Designing a minibinder against epoxyqueuosine reductase QueH

The target was epoxyqueuosine reductase QueH, an enzyme that catalyzes the last step in making the tRNA modification queuosine.

Target sequence: MKILVHICCAPCFAYPHKRLMEEGHEVTGYWYNPNIHPYMEYRARKEALQKYAEIEEVEVIYEGYDFIDYLKMQLQNVERPQRCINCYSYRLERAAKYAKQHGFDAFTTTLLVSHHQYHDSIKKVGEEMGEKYGIPFYYEDSRPGYKQGKAIAKAYSLYSQKYCGCLISEWERFGGMKEATR

Starting binder, 64 residues: QMSPPERGIRRLQAELRAVRRAARRVHERDPYGEDKRADRLEIALYKIIAALKQGIRKLRRLMQ

Computed backbone of the complex, before any changes:
Amino acid sequence: MKILVHICCAPCFAYPHKRLMEEGHEVTGYWYNPNIHPYMEYRARKEALQKYAEIEEVEVIYEGYDFIDYLKMQLQNVERPQRCINCYSYRLERAAKYAKQHGFDAFTTTLLVSHHQYHDSIKKVGEEMGEKYGIPFYYEDSRPGYKQGKAIAKAYSLYSQKYCGCLISEWERFGGMKEATR
Amino acid sequence: QMSPPERGIRRLQAELRAVRRAARRVHERDPYGEDKRADRLEIALYKIIAALKQGIRKLRRLMQ
Repeated sequence: MKILVHICCAPCFAYPHKRLMEEGHEVTGYWYNPNIHPYMEYRARKEALQKYAEIEEVEVIYEGYDFIDYLKMQLQNVERPQRCINCYSYRLERAAKYAKQHGFDAFTTTLLVSHHQYHDSIKKVGEEMGEKYGIPFYYEDSRPGYKQGKAIAKAYSLYSQKYCGCLISEWERFGGMKEATR
Repeated sequence: QMSPPERGIRRLQAELRAVRRAARRVHERDPYGEDKRADRLEIALYKIIAALKQGIRKLRRLMQ
């Protein structure tokens, strides 16, 4: 299949990318992450993906950074879990639409590799966006590959993120709120 | 039949397959990262994989 992979970060892409290639799929990455704040963190994560993509010779589509529109959406629900569910929806909707419009057979997301995200909600949002745009959401639980992805990121000297991406998540991790376990 | 660059690509592809198998075995022996030496070996194997891919790219350019 020709699969569009929404990429939340380069370390999170390394395992799903290799897994899909081993299964015989054609992979194109899709970078759309207006949730990453501040801009310097966004740039660091994007540059890490560009470095990974060069090493692995994988095509990646880089979308724009609609930071202001994202903030307007986020302020509608600032509490967990709904804040995060809305964030998944915002990003995965764009990926599903792009995949349908550009002739992909399916789409998926590297968010599925994380032990720190609402995994079942990501799956549900992905399936809902797939139904909305008439394109299958390719689901595979990628959490078992988390360690391999981190090892590849270290081998390639990729920038490693320290929080999910948004300022509320950064505050939760470092500002005294309890953080999610790994 | 095969040109020298084509033979080189075949050799590097075989080495790449072998190193990928080795990396998988090292990971499977220590899947939770409890052995720091195994972690360093796994990382080193991924560096070798990247170098082999670079070598294959260079040989393909010679065939153009």

The site lay mostly on helices of the target. One stretch ran from K147 to Y156, and another covered E54, I55 and E56 and continued into a loop at E57. Together they offered nonpolar side chains, including I55, A151, I152 and A155, with charged groups around them. The binder faced this surface mainly with its second helix, helped by its first helix and the loop between them.

Every structure and outcome here came from a computer prediction of the interface, and none was measured in a laboratory. All substitutions were in the binder, and each variant was built on and compared with the running best, at first the starting design.

Variant 1. Y46P replaced a tyrosine in the second helix that rested against the target's A151 and I152. The substitution was predicted to make binding weaker, and the running best stayed as it was. The binder could no longer be placed on the target with confidence. Proline lacks the backbone NH that a helix needs for hydrogen bonding, and it offers much less surface than tyrosine, so both helix distortion and lost packing were plausible causes.

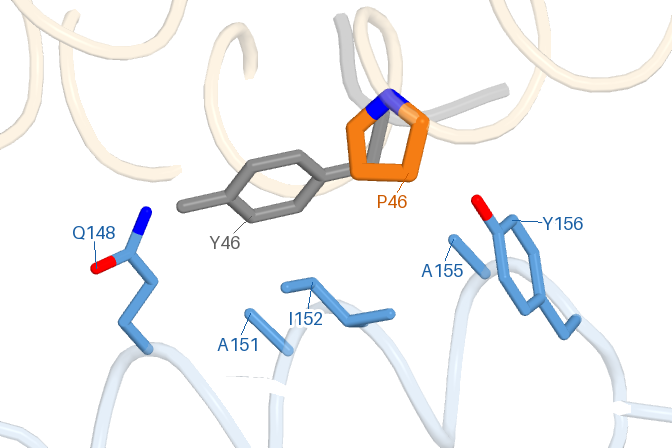
Y46P is shown near the target's Q148, A151, I152, A155 and Y156, with the old side chain in gray, the new one in orange and target residues in blue. These views use one predicted model apiece and draw its polar contacts as dashes; the text counts only contacts that most of the models share.

Variant 2. A50E changed a small residue one helical turn further along, which touched the target's Y156. Carrying A50E, the modeled complex appeared less stable than the running best, and the substitution was dropped. No reliable binding arrangement emerged. The likely difficulty was a carboxylate placed among largely nonpolar groups, where it would give up water without finding a positive partner.

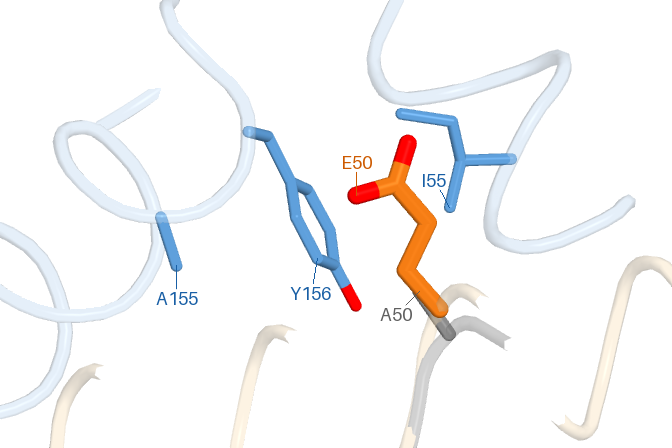
A50E is shown with the target's I55, A155 and Y156.

Variant 3. A50M replaced the same alanine beside the target's Y156. This variant behaved in the prediction as an improved binder and became the running best. The methionine kept the contact with Y156 and also reached the target's I55. Its flexible, nonpolar side chain probably filled space that alanine had left empty, joining the two stretches of the site without burying a charge.

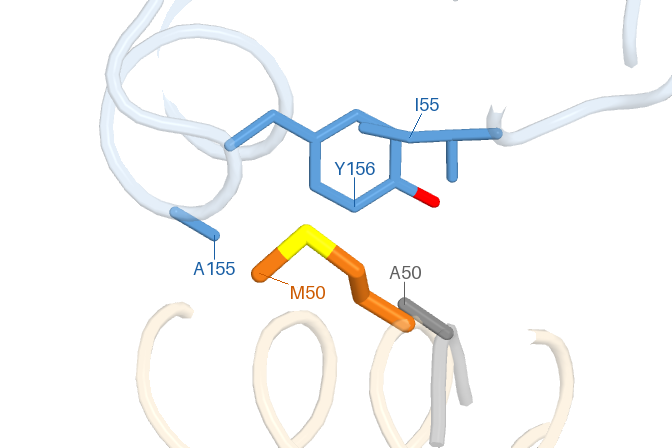
A50M is shown with the target's I55, A155 and Y156.

Variant 4. Y46I returned to the tyrosine lying against the target's A151 and I152. The binder with Y46I was predicted to underperform the running best, so the tyrosine stayed. The docking became uncertain, as it had with proline. Isoleucine is nonpolar and can sit in a helix, but it is shorter than tyrosine and branches close to the backbone. The two results together suggested that this position needed the reach or flat face of the aromatic ring, and that nonpolar character alone was insufficient.

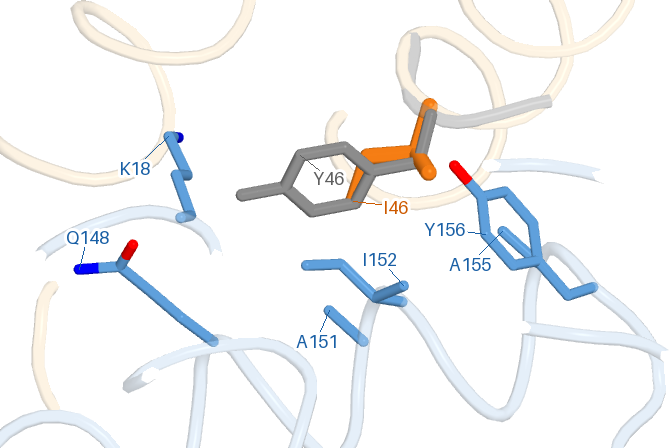
Y46I is shown with target residues including Q148, A151, I152, A155 and Y156.

Variant 5. Y32E altered a loop residue that only grazed the target's K147. With Y32E, affinity for the target was expected to hold about steady, and the substitution was not kept. The glutamate also made only glancing contact with K147, while the binder's E42 gained packing against the target's A151. Opposite charges did not produce a salt bridge at position 32, perhaps because it lay at the wet edge of the interface, where water competes for charged groups.

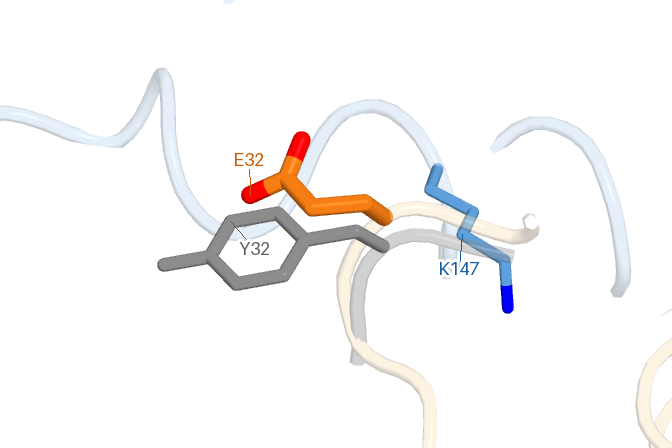
Y32E is shown with the target's K147.

Variant 6. H27I replaced a histidine in the first helix that both lay against the target's Q148 and hydrogen bonded to it. The modeled complex suggested that H27I left binding essentially unchanged, and histidine was retained. Isoleucine preserved the packing on Q148 but could not form the hydrogen bond. That bond therefore seemed to contribute little, or else the more nonpolar contact made up for it.

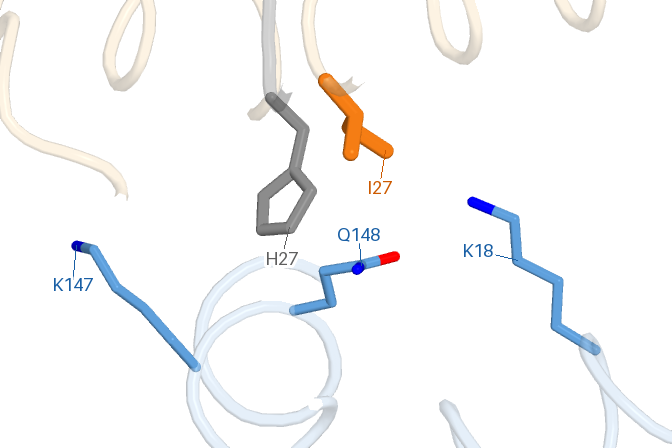
H27I is shown with the target's K18, K147 and Q148.

Variant 7. H27N/K53L changed that histidine at the target's Q148 together with a lysine in the second helix, which lay along the target's E56 and formed a salt bridge with it. The pair was predicted to make binding much weaker and was discarded. The complex lost any dependable geometry. Because position 27 had tolerated isoleucine, suspicion fell on leucine's inability to pair with E56. However, neither substitution was tested alone, and asparagine might also have packed poorly against Q148.

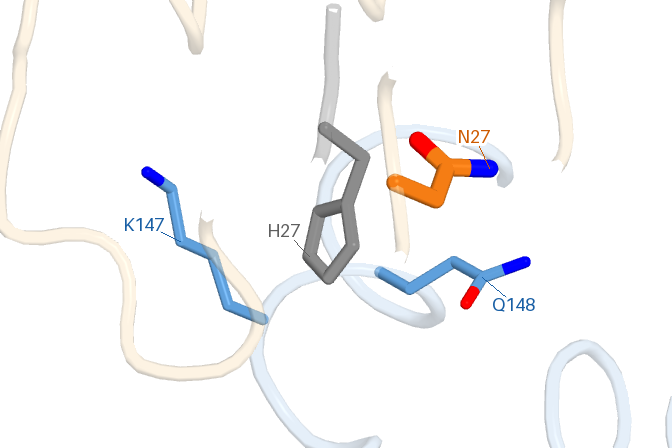
H27N is shown with the target's K147 and Q148.

Variant 8. D30N changed a loop aspartate that had a backbone hydrogen bond with the target's K147. Carrying D30N, the computed complex appeared more stable than the running best, and the substitution was carried forward. The asparagine merely brushed K147, and the hydrogen bond was gone, so the contacts did not explain the gain. Removing a charge while keeping nearly the same shape might have altered how the loop settled.

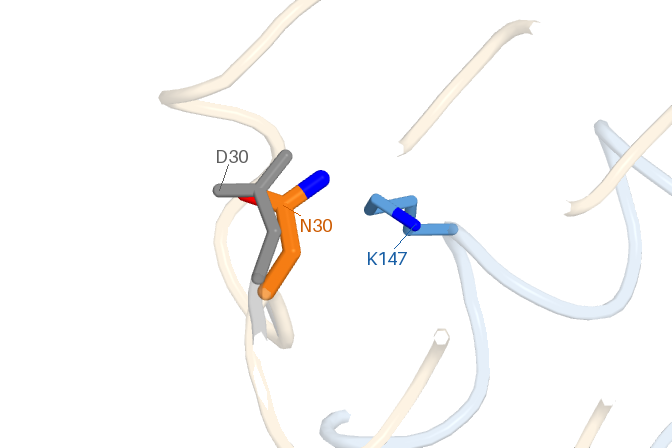
D30N is shown with the target's K147.

Variant 9. R20E reversed a charge in the first helix. The arginine made only marginal contact with the target's E56 and, in the starting design, had been close to the target's positively charged K18. This variant behaved as an improved binder in the model and became the running best. The glutamate lightly touched K18, and the binder's R57 gained packing against the target's E54. Relief of repulsion near K18 was a reasonable explanation, although no salt bridge formed there.

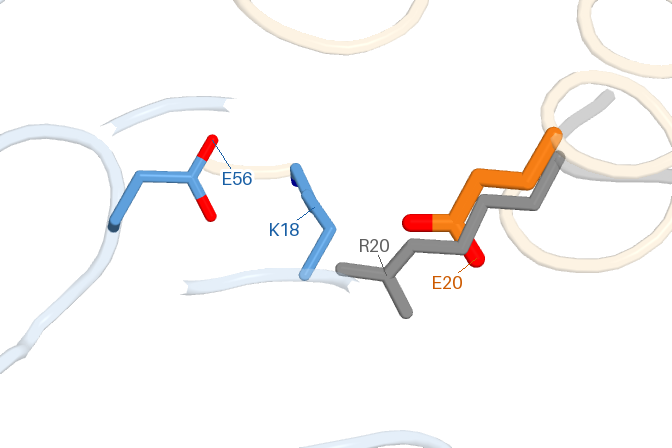
R20E is shown with the target's K18 and E56.

Variant 10. E20Q/D39Q/I43K changed three positions. The binder's E20 skimmed the target's K18, its D39 formed a salt bridge with the target's K147, and its I43 sat against the target's A151, K154 and A155. The binder with these substitutions was predicted to fall far short of the running best, and none was kept. It had no trustworthy position on the target. The variant removed negative charges near target lysines and put a positive charge on a nonpolar patch beside K154. Each change could have hurt, and their effects could not be separated.

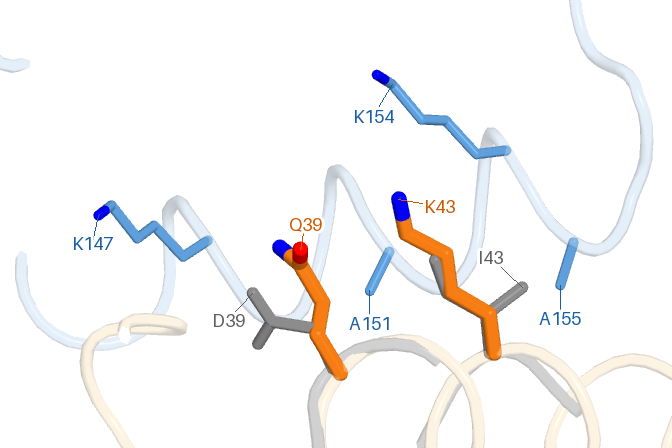
I43K and D39Q are shown with the target's K147, A151, K154 and A155.

Variant 11. H27T revisited the histidine, which in the running best now simply leaned on the target's Q148. Predicted affinity held roughly steady with H27T, so the running best was unchanged. Threonine maintained the contact with Q148. Elsewhere, the binder's E42 gained packing on the target's A151, while its R24 lost a salt bridge with the target's E22. As with isoleucine, a modest contact with Q148 appeared to be enough, and the histidine ring seemed dispensable.

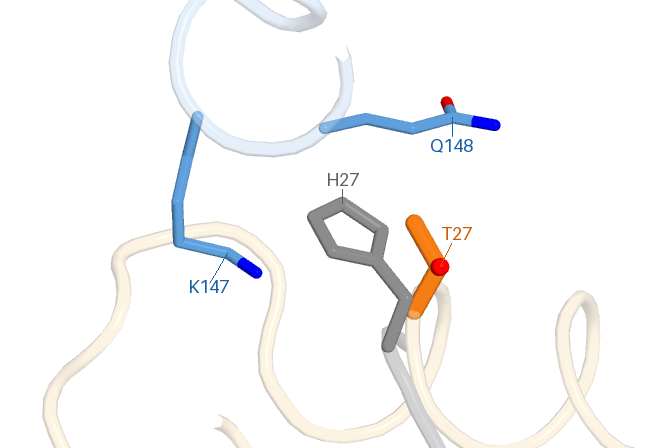
H27T is shown with the target's K147 and Q148.

Variant 12. N30Q/E42D lengthened the loop asparagine at the fringe of the target's K147 and shortened a glutamate in the second helix that formed a salt bridge with that lysine. The modeled complex suggested that the pair greatly loosened binding, and it was rejected. The glutamine had no lasting contact with the target, and the aspartate lost the salt bridge and only grazed the target's A151. The binder's Y46 also lost its packing on A151. Aspartate may have been too short to reach K147, although a change in the loop could equally have shifted the interface. Even chemically conservative substitutions could be costly.

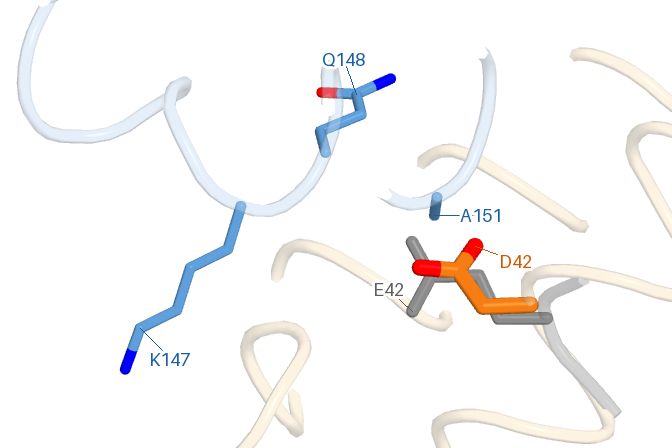
E42D is shown with the target's K147, Q148 and A151.

Variant 13. I48R/A51E put charges at two positions in the second helix, neither of which had a sustained contact with the target. The pair was predicted to make binding stronger, and both substitutions were carried forward. The new side chains also stayed clear of the target, and the binder's K47 lost its packing on the target's A155, so the contacts offered no explanation. An arginine and a glutamate three residues apart can pair along a helix, which might have steadied the binder itself.

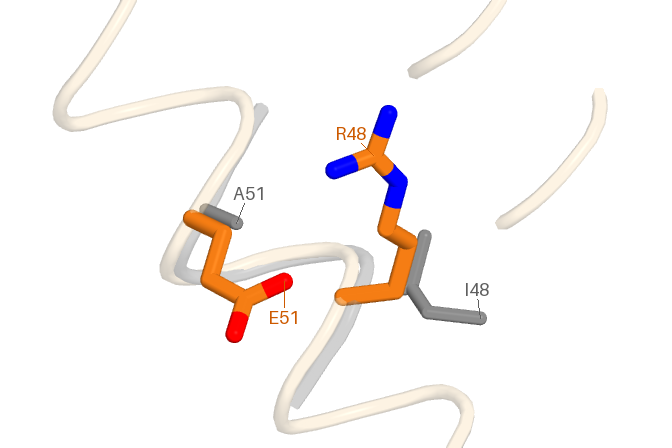
I48R and A51E are shown, with no target residue close enough to be drawn.

Variant 14. M50F replaced the methionine lying against the target's I55 and Y156. Carrying M50F, the predicted complex appeared far less stable than the running best, and methionine was retained. Phenylalanine still touched both residues. The binder's K47 even regained the target's A155, and its R57 gained a salt bridge with the target's E54. The added contacts did not account for the large loss. Possibly the rigid, bulky ring fitted poorly in a space to which methionine could adapt.

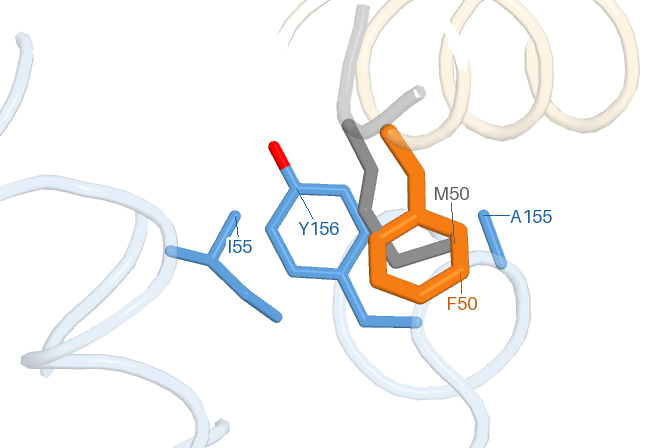
M50F is shown with the target's I55, A155 and Y156.

Variant 15. A22R/Y32K/R57Q combined changes in both helices and the loop. The binder's A22 had no persistent target contact, and its Y32 brushed the target's K147. Its R57 lay against the target's E54, hydrogen bonded to that residue's backbone and formed a salt bridge with the target's E57. This variant behaved as an improved binder in the prediction, and all three substitutions were kept. R22 remained out of contact, and K32 still only brushed K147. Q57 gave up the salt bridge but packed on the target's E57 and hydrogen bonded to the backbone of its E54 and I55. An amide suits exposed backbone groups, so this was a plausible source of the gain, but no variant isolated it.

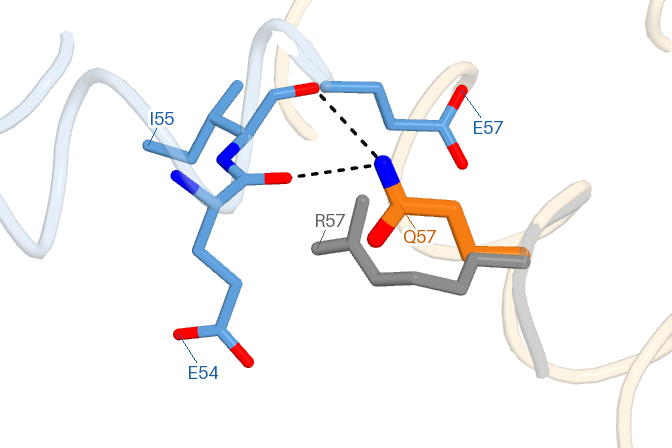
R57Q is shown with the target's E54, I55 and E57.

The last variant was the best overall. It carried R20E/A22R/D30N/Y32K/I48R/A50M/A51E/R57Q, had a confidently modeled interface and was predicted to bind far better than the starting design.

Final binder: QMSPPERGIRRLQAELRAVERRARRVHERNPKGEDKRADRLEIALYKRIMELKQGIQKLRRLMQ

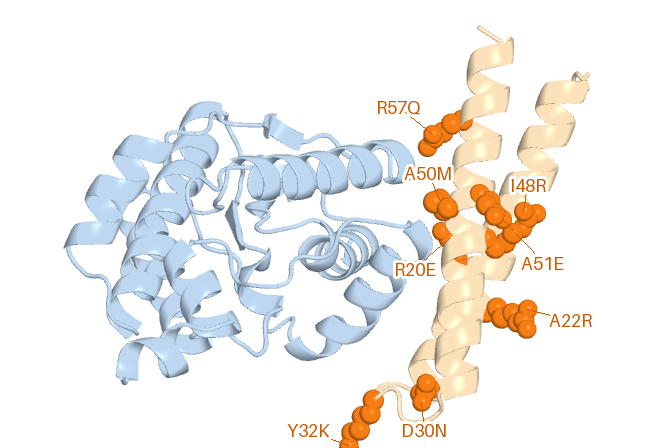
The whole final complex is shown with the target in pale blue, the binder in pale orange and the side chains that differ from the start as orange spheres.

For this target, the predictions favored a nonpolar strip along the binder's second helix. I43 covered the target's A151, K154 and A155, while Y46 lay on its A151 and I152 and hydrogen bonded to its Q148. M50 spanned the target's I55 and Y156. The clearest preferences were for tyrosine over proline or isoleucine at 46, and for a flexible nonpolar chain at 50, where alanine seemed too small, phenylalanine too bulky and glutamate too polar.

Around that strip, the favored design matched the target's polar groups, with D39 at the target's K147, K53 at its E56, and Q57 at the backbone of its E54 and I55. A negative charge was preferred to arginine at binder position 20, near the target's K18, and asparagine to aspartate at 30. Binder position 27 accepted histidine, isoleucine or threonine against the target's Q148, and position 32 appeared permissive. The predictions also cautioned against removing the charges at binder positions 39 and 53, shortening E42 or putting a lysine at 43, although each of those changes was tested only alongside others.